The target was a fibronectin type-III domain of human neuronal cell adhesion molecule: QAVNPRISNLTAAAAETYANISWEYEGPEHVNFYVEYGVAGSKEEWRKEIVNGSRSFFGLKGLMPGTAYKVRVGAVGDSGFVSSEDVFETGPA

The starting design was an 87-residue minibinder: SRLGPDDLVTVTVRIEDERGERDVTVTFRPGDAPPPLRTAYLRFRRAARRLIARGPDGVTEDDWRETRAVKAELRRAARERAERARQ

Here is the predicted structure of the unmutated complex.
Amino acid sequence: QAVNPRISNLTAAAAETYANISWEYEGPEHVNFYVEYGVAGSKEEWRKEIVNGSRSFFGLKGLMPGTAYKVRVGAVGDSGFVSSEDVFETGPA
Amino acid sequence: SRLGPDDLVTVTVRIEDERGERDVTVTFRPGDAPPPLRTAYLRFRRAARRLIARGPDGVTEDDWRETRAVKAELRRAARERAERARQ
Repeated sequence: QAVNPRISNLTAAAAETYANISWEYEGPEHVNFYVEYGVAGSKEEWRKEIVNGSRSFFGLKGLMPGTAYKVRVGAVGDSGFVSSEDVFETGPA
Repeated sequence: SRLGPDDLVTVTVRIEDERGERDVTVTFRPGDAPPPLRTAYLRFRRAARRLIARGPDGVTEDDWRETRAVKAELRRAARERAERARQ
């Protein structure tokens, strides 16, 4: 039976204008991840980045200080799209 | 920035019961938390501060492996608290 892809343990460590995030992935090799993030509660379009499937971490740059962000990491698997989300806050200016 | 000891911390954990799996949110202030939960949070906070110090381009896979391990301990402690509250 095909392995159902799973993204878990999404973690963020945030400074004032950047955040290092990581996750765990179980599933097919060489899948690309889709990292989406934006200000929590905002109606503006989220930023979207594509991360090579061999990596399980990514640095988000250009963030506003003292601001809550939502981040989502997703991947397309044989059984459909899987994702994980987290909320973090950047440090004050 | 800072992960303050007096800030409310929120951890979402998966619990399994008769209907299947569901997510439960555990909220606590580290200074008021039971020792297992407080200890796990402080370890995670230390790891997170180390990642911040490395900057956005200086983090390695080994750094993240350690951080994920301590976060897993935090999630385990939070899950145990949530399961105890069910009973």

The site lay mostly on the target's β-strands. Ala12, Ala13, Ala14 and the loop residue Ala15 formed a run of small, nonpolar side chains, with Tyr18 and Phe57 providing aromatic surface. The polar residues included Asn9, Thr11, Asn20 and Ser22, and the charged ones Glu24 and Lys61. The starting design had no reliable predicted placement on the target.

All structures and binding effects described here were computed, and would need experiments to confirm them. Each step was compared with the working design, meaning the best one up to that point.

## Step 1: L51I

Leu51, in the binder's first helix, became isoleucine; without a reliable starting pose, the leucine had no contacts to assign. Predicted binding was greatly improved, and the mutation entered the working design. Ile51 rested against target Ala13 and Asn20 and made a backbone hydrogen bond to Asn20. Isoleucine branches closer to the backbone than leucine, and that shape probably fitted this shallow surface better.

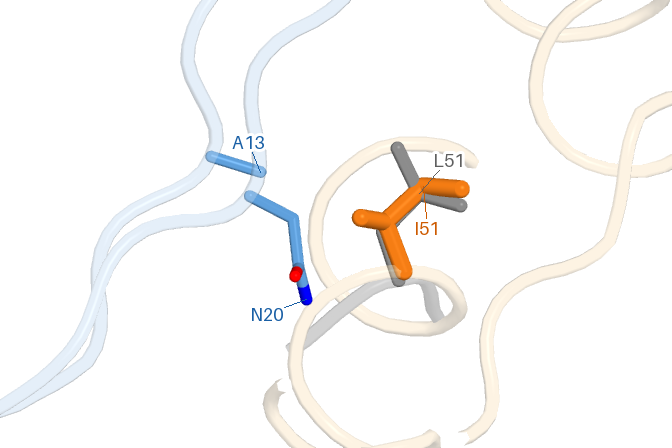
L51I with target Ala13 and Asn20, showing the old side chain in gray, the new one in orange and target residues in blue. The close-ups each come from a single predicted structure, whose polar contacts are dashed; a bond that most other predictions lack is treated as absent in the text.

## Step 2: R68Y

Arg68, in the binder's second helix, lay against target Glu24 and formed a salt bridge with it. With tyrosine in its place, the design ranked far worse and lost its defined pose. Removing the positive charge was a likely cause, and a rigid ring may also have fitted poorly.

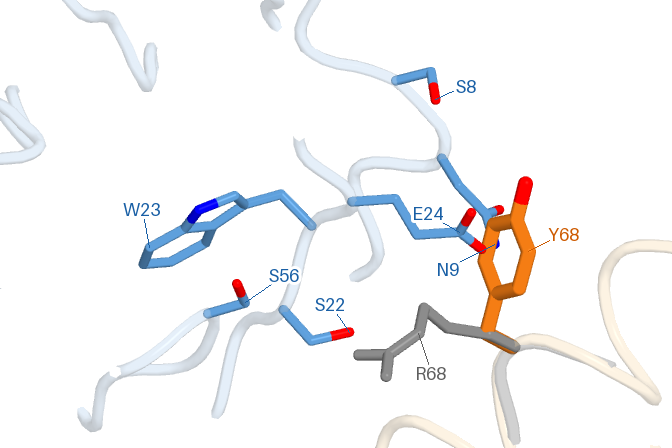
R68Y overlaid on the earlier pose, with target residues including Asn9, Ser22 and Glu24.

## Step 3: E61D

This mutation shortened binder Glu61, a second-helix residue touching target Phe57, by one methylene group. Predicted affinity fell. Asp61 kept both the charge and the Phe57 contact, so the contacts did not explain the loss, although aspartate is generally less favorable in a helix.

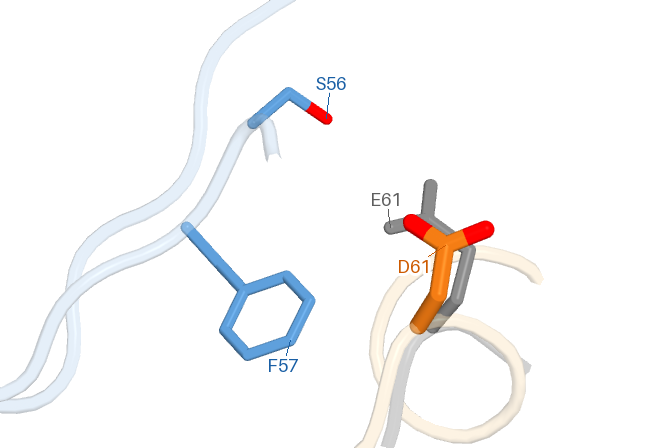
E61D with target Ser56 and Phe57.

## Step 4: P34D and V59L

Two binder loop residues changed: Pro34, which had no consistent target contact, and Val59, which sat against target Asn20. The predicted effect was strongly negative.

Asp34 made no lasting contact either, while Leu59 touched both Asn20 and Phe57. Along the second helix, binder Lys71 lost its hydrogen bonds to target Thr11 and the Leu10 backbone. Binder Arg75 bonded to that backbone instead, and Arg68 gained contact with target Ser22 and Trp23. This rearrangement may have been costly, but it could not be assigned to either mutation.

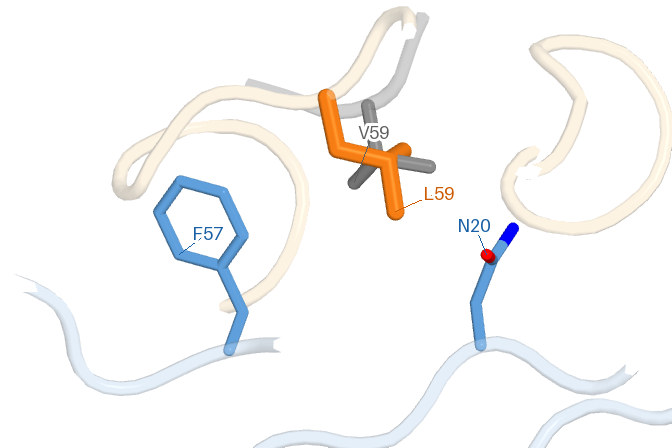
V59L with target Asn20 and Phe57.

## Step 5: A48E and I52W

In the binder's first helix, Ala48 only grazed target Ala13, whereas Ile52 covered Ala13, Ala14 and Ala15 and made a backbone hydrogen bond to Tyr18. Changing them to glutamate and tryptophan sharply reduced predicted binding, leaving no dependable pose. Either a charge beside the nonpolar alanines or a large ring at a close contact could have been responsible.

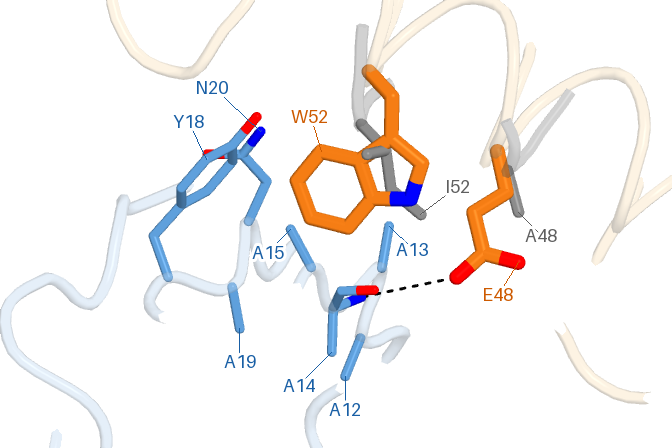
I52W and A48E with target residues including Ala13, Ala14, Ala15 and Tyr18.

## Step 6: P56G

Glycine replaced binder Pro56, a loop residue resting on target Tyr18 and Lys61. The variant ranked far worse and could not be placed reliably. Proline restrains the backbone and offers a ring that packs well against aromatic side chains, so glycine probably cost both loop rigidity and contact surface.

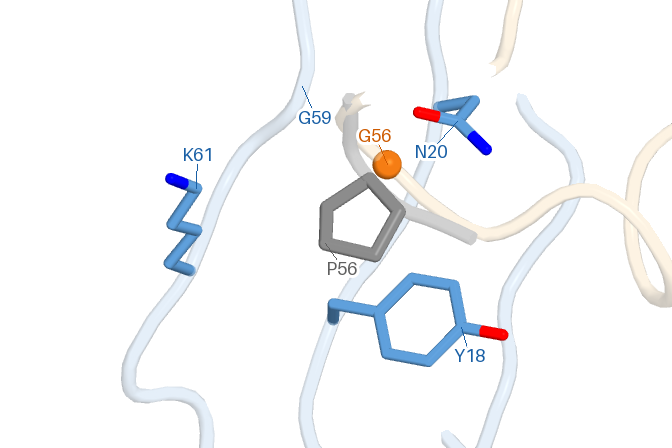
P56G overlaid on the earlier pose, with target Tyr18, Asn20, Gly59 and Lys61.

## Step 7: R68S

Binder Arg68, the salt-bridge partner of target Glu24, was changed to serine. Predicted affinity fell steeply, and no clear pose emerged. A small neutral residue had now fared as badly as a large one, suggesting that this position needed a positive charge, a long flexible chain, or both.

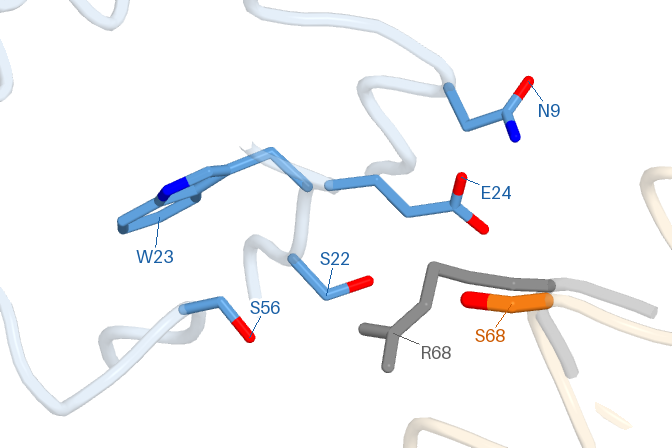
R68S with target Asn9, Ser22, Trp23, Glu24 and Ser56.

## Step 8: I52V and R68K

Two conservative mutations came together, at binder Ile52 over target Ala13 to Ala15, and at binder Arg68 beside target Glu24. Predicted binding was improved, and both were carried forward.

Val52 kept the alanine contacts and the backbone hydrogen bond to Tyr18, and now also packed against that tyrosine. Lys68 did not retain the salt bridge. It lay along target Asn9, Thr11 and Ser22, hydrogen bonding to Ser22 and the Asn9 backbone. The smaller valine may have allowed closer seating, or lysine may have found better polar partners; neither mutation was tested alone.

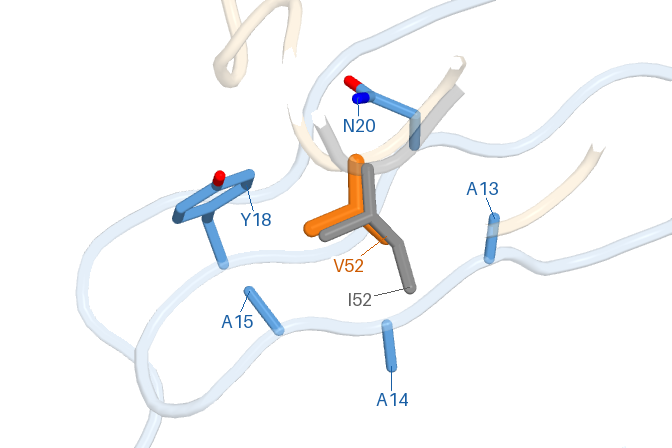
I52V with target Ala13, Ala14, Ala15, Tyr18 and Asn20.

## Step 9: I51L

Binder Ile51, in contact with target Ala13 and Asn20, was returned to leucine. The predicted effect was large and negative, and the pose became uncertain again. Since the two residues are isomers, this reinforced the inference that shape mattered here, even with Val52 and Lys68 present.

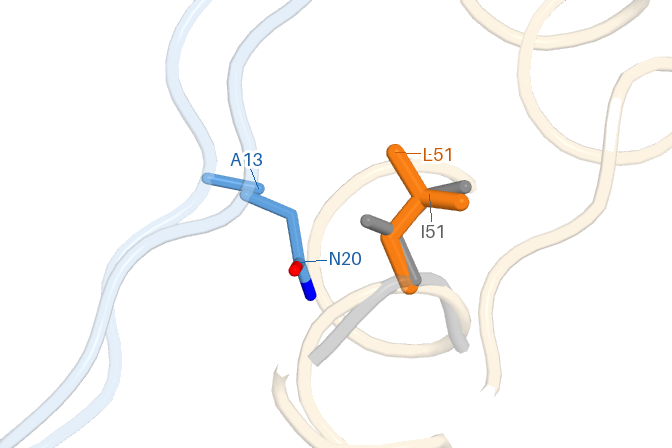
I51L with target Ala13 and Asn20.

## Step 10: V59I and W64M

Binder Val59 touched target Asn20, while Trp64, in the second helix, spanned target Thr11, Asn20, Ile21, Ser22 and Phe57. With isoleucine and methionine at these positions, the design ranked far worse and had no settled placement. Losing the broad indole ring was a plausible cause, although this step could not separate it from the loop mutation.

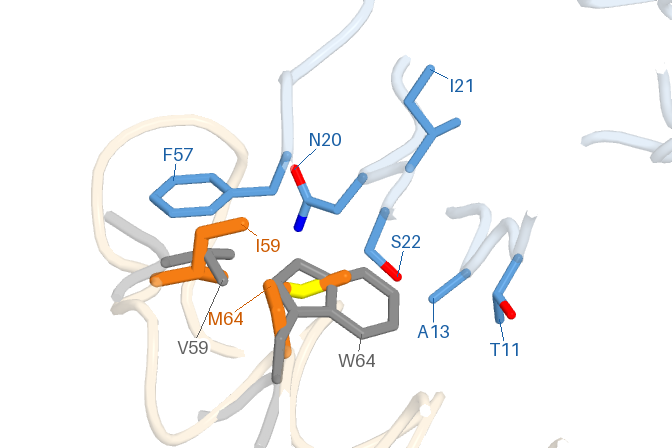
W64M and V59I with target residues including Thr11, Asn20, Ser22 and Phe57.

## Step 11: W64I

Binder Trp64, which bridged the target surface from Thr11 to Phe57, was changed on its own to isoleucine. Predicted binding was greatly reduced, with no trustworthy pose. Hydrophobic character alone appeared insufficient, probably because a compact branched side chain could not reach across neighboring strands as the flat ring did.

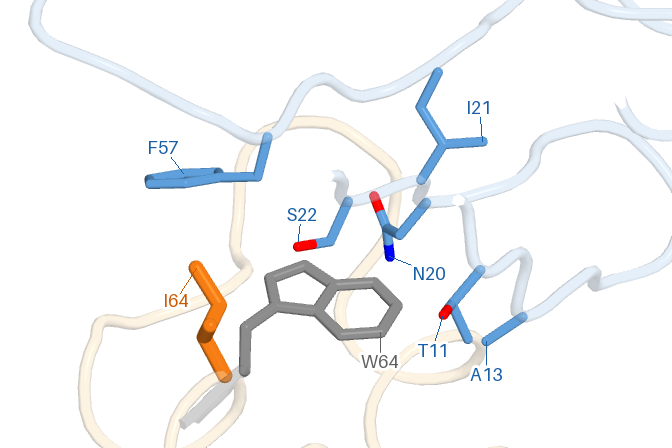
W64I overlaid on the earlier pose, with target residues including Thr11, Asn20 and Phe57.

## Step 12: A48W

Tryptophan replaced binder Ala48, which made only glancing contact with target Ala13. Predicted binding was essentially unchanged, and the working design kept alanine.

Trp48 covered target Thr11, Ala12 and Ala13, and binder Pro56 gained contact with target Gly59. However, binder Phe44 left target Thr11, and Lys68 lost its packing and hydrogen bond with target Asn9. The gains seemed to be offset by these losses.

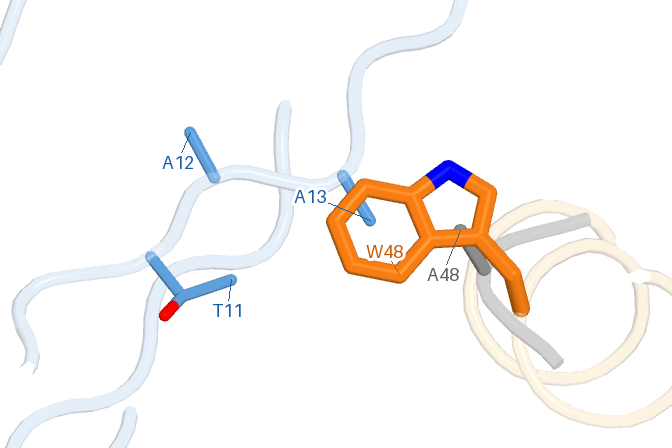
A48W with target Thr11, Ala12 and Ala13.

## Step 13: A48S and E61W

Binder Ala48, at the edge of target Ala13, became serine, and binder Glu61, against target Phe57, became tryptophan. Predicted affinity fell sharply, and the complex was no longer well defined. The ring may have crowded Phe57, or serine may have suited the helix and the nonpolar patch poorly, but the two effects were not separated.

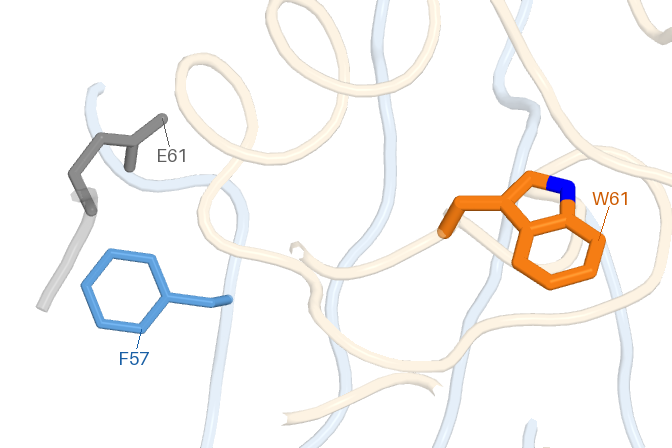
E61W overlaid on the earlier pose, with target Phe57.

## Step 14: A48L

Binder Ala48, still just brushing target Ala13, was changed to leucine. Predicted affinity rose, and this variant became the working design. Leu48 made a full packing contact with Ala13. A medium-sized, helix-favoring side chain probably filled the space alanine left open, without displacing neighboring contacts as tryptophan had.

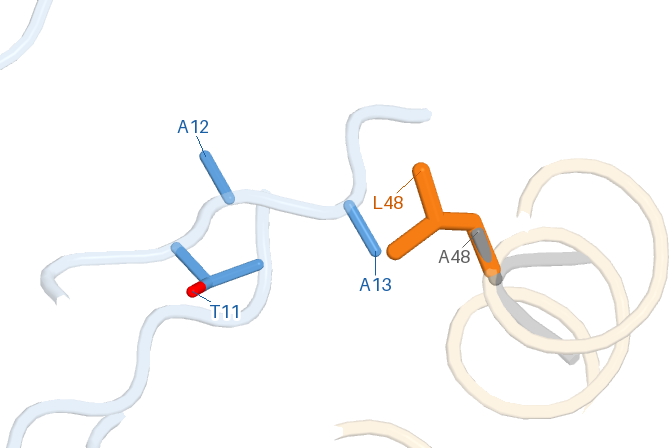
A48L with target Thr11, Ala12 and Ala13.

## Step 15: K68E

This mutation reversed the charge of binder Lys68, which hydrogen bonded to target Ser22 and the Asn9 backbone. The variant ranked far worse.

Glu68 only skimmed target Ser56, binder Lys71 lost its hydrogen bond to Asn9, and binder Arg14 came near the like-charged target Arg6. Glutamate cannot donate hydrogen bonds as lysine does, and target Glu24 may have repelled it. Together with the tyrosine and serine results, this pointed to a need for a long, positive side chain.

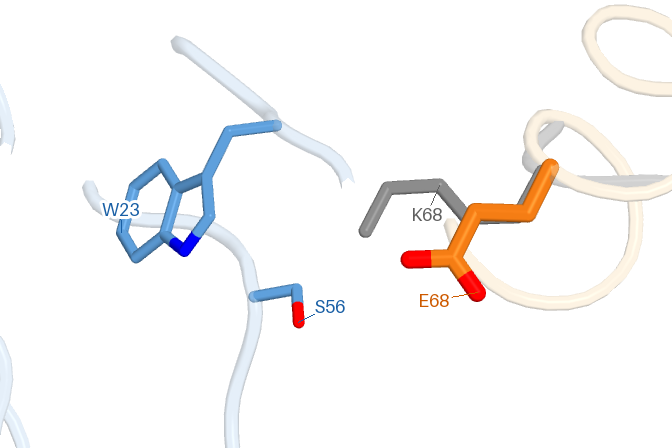
K68E with target Trp23 and Ser56, the old binder overlaid on the new pose.

## Step 16: V59I

Binder Val59, against target Asn20, was enlarged to isoleucine with no accompanying mutation. The predicted effect was negative. Ile59 touched target Phe57 instead of Asn20, apparently a poor exchange. The loss was milder than in step 10, consistent with W64M having contributed there, although the working design had since changed.

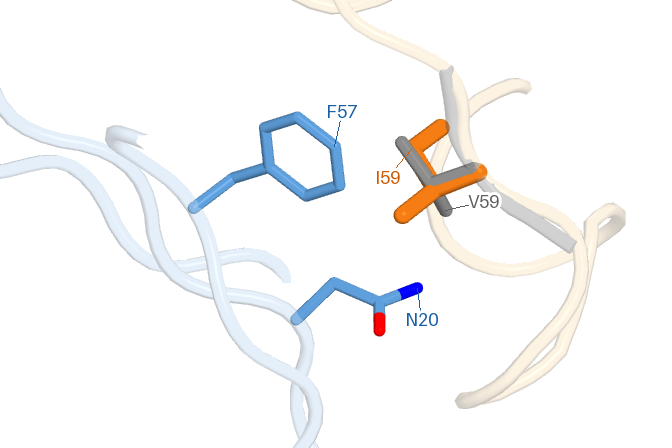
V59I with target Asn20 and Phe57.

## Step 17: V59L

Leucine was also tried alone in place of binder Val59, next to target Asn20. Predicted binding was reduced.

Leu59 kept Asn20 and added Phe57, while binder Glu61 gained contact with Phe57 and a hydrogen bond to target Ser56. Against that, binder Lys68 lost its hold on target Asn9, and binder Arg14 approached target Arg6. Both larger residues at position 59 had reached Phe57 and ranked worse, suggesting that extra bulk there disturbed the binder's seating.

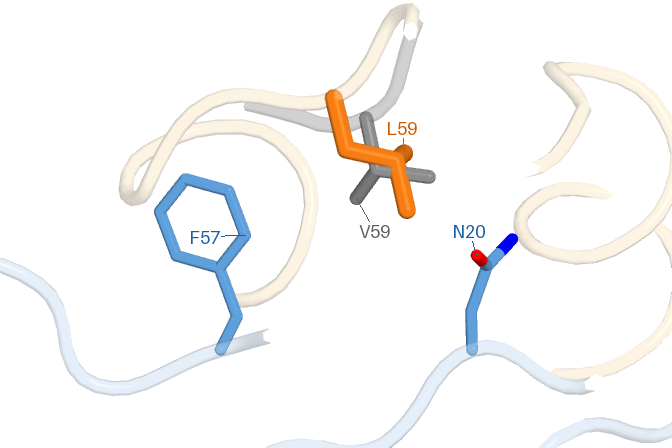
V59L with target Asn20 and Phe57.

## Step 18: S1Q and K71M

The binder's terminal Ser1 lightly touched target Glu89, and Lys71, in the second helix, hydrogen bonded to target Asn9 and Thr11. Replacing them with glutamine and methionine had a strongly negative predicted effect.

Gln1 grazed target Ala14, and Met71 lay against Thr11 without either hydrogen bond. Binder Phe44 and Lys68 also lost their packing against Thr11 and Asn9, respectively. The missing lysine amino group seemed the likelier cause, though K71M was not isolated.

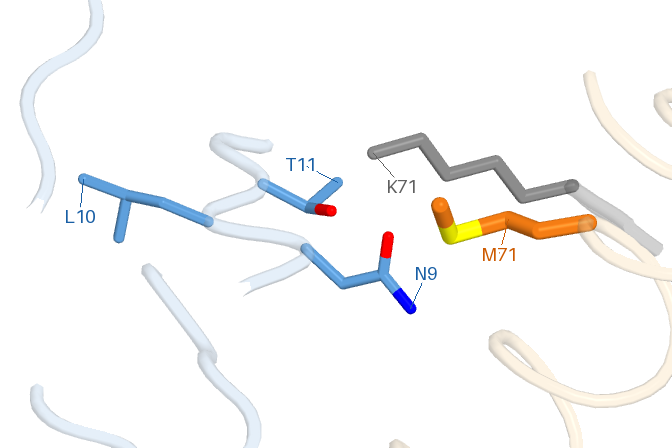
K71M with target Asn9, Leu10 and Thr11.

## Step 19: W64L

Leucine replaced binder Trp64, which still covered target Thr11, Asn20, Ile21, Ser22 and Phe57. Predicted affinity fell a long way, and no reliable pose remained. Leucine suits helices well, so its failure alongside isoleucine pointed to the loss of tryptophan's broad surface as the shared problem.

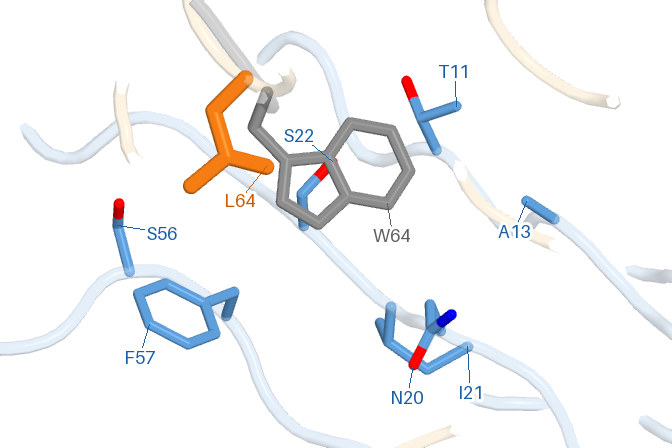
W64L with target residues including Thr11, Asn20, Ile21, Ser22 and Phe57.

## The final design and the target's preferences

The best design overall came from step 14. It carried A48L, L51I, I52V and R68K, ranked far better than the start, and had a confidently predicted interface.

Its sequence was: SRLGPDDLVTVTVRIEDERGERDVTVTFRPGDAPPPLRTAYLRFRRALRRIVARGPDGVTEDDWRETKAVKAELRRAARERAERARQ

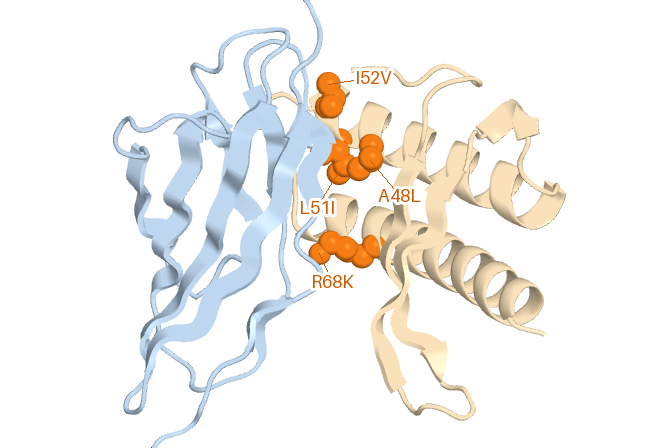
The final complex, with the target in pale blue, the binder in pale orange and side chains that differ from the start as orange spheres.

Over the target's alanine run, the predictions favored closely fitted aliphatic side chains on the binder's first helix: leucine at 48, isoleucine at 51 and valine at 52. Isoleucine at 51 had the strongest support, while valine's benefit was seen only together with Lys68. Backbone hydrogen bonds from binder Ile51 and Gly55 to target Asn20, and from Val52 to target Tyr18, accompanied this packing.

In the binder's loop, they favored proline at 56 against target Tyr18 and Lys61, and a compact valine at 59 against Asn20. Binder Asp57 formed a salt bridge with target Lys61, and Phe44 in the first helix touched target Thr11, but neither was varied. On the second helix, the preferences were tryptophan at 64 across the strands, a long positive residue at 68 near target Asn9 and Ser22, and probably a hydrogen-bond donor such as lysine at 71.

The predictions argued against leucine at binder position 51, glycine at 56, larger residues at 59, aspartate at 61, aliphatic replacements at 64, and neutral or acidic residues at 68. Added bulk improved predicted binding only with Leu48, which firmed up a marginal contact while leaving the surrounding hydrogen bonds in place.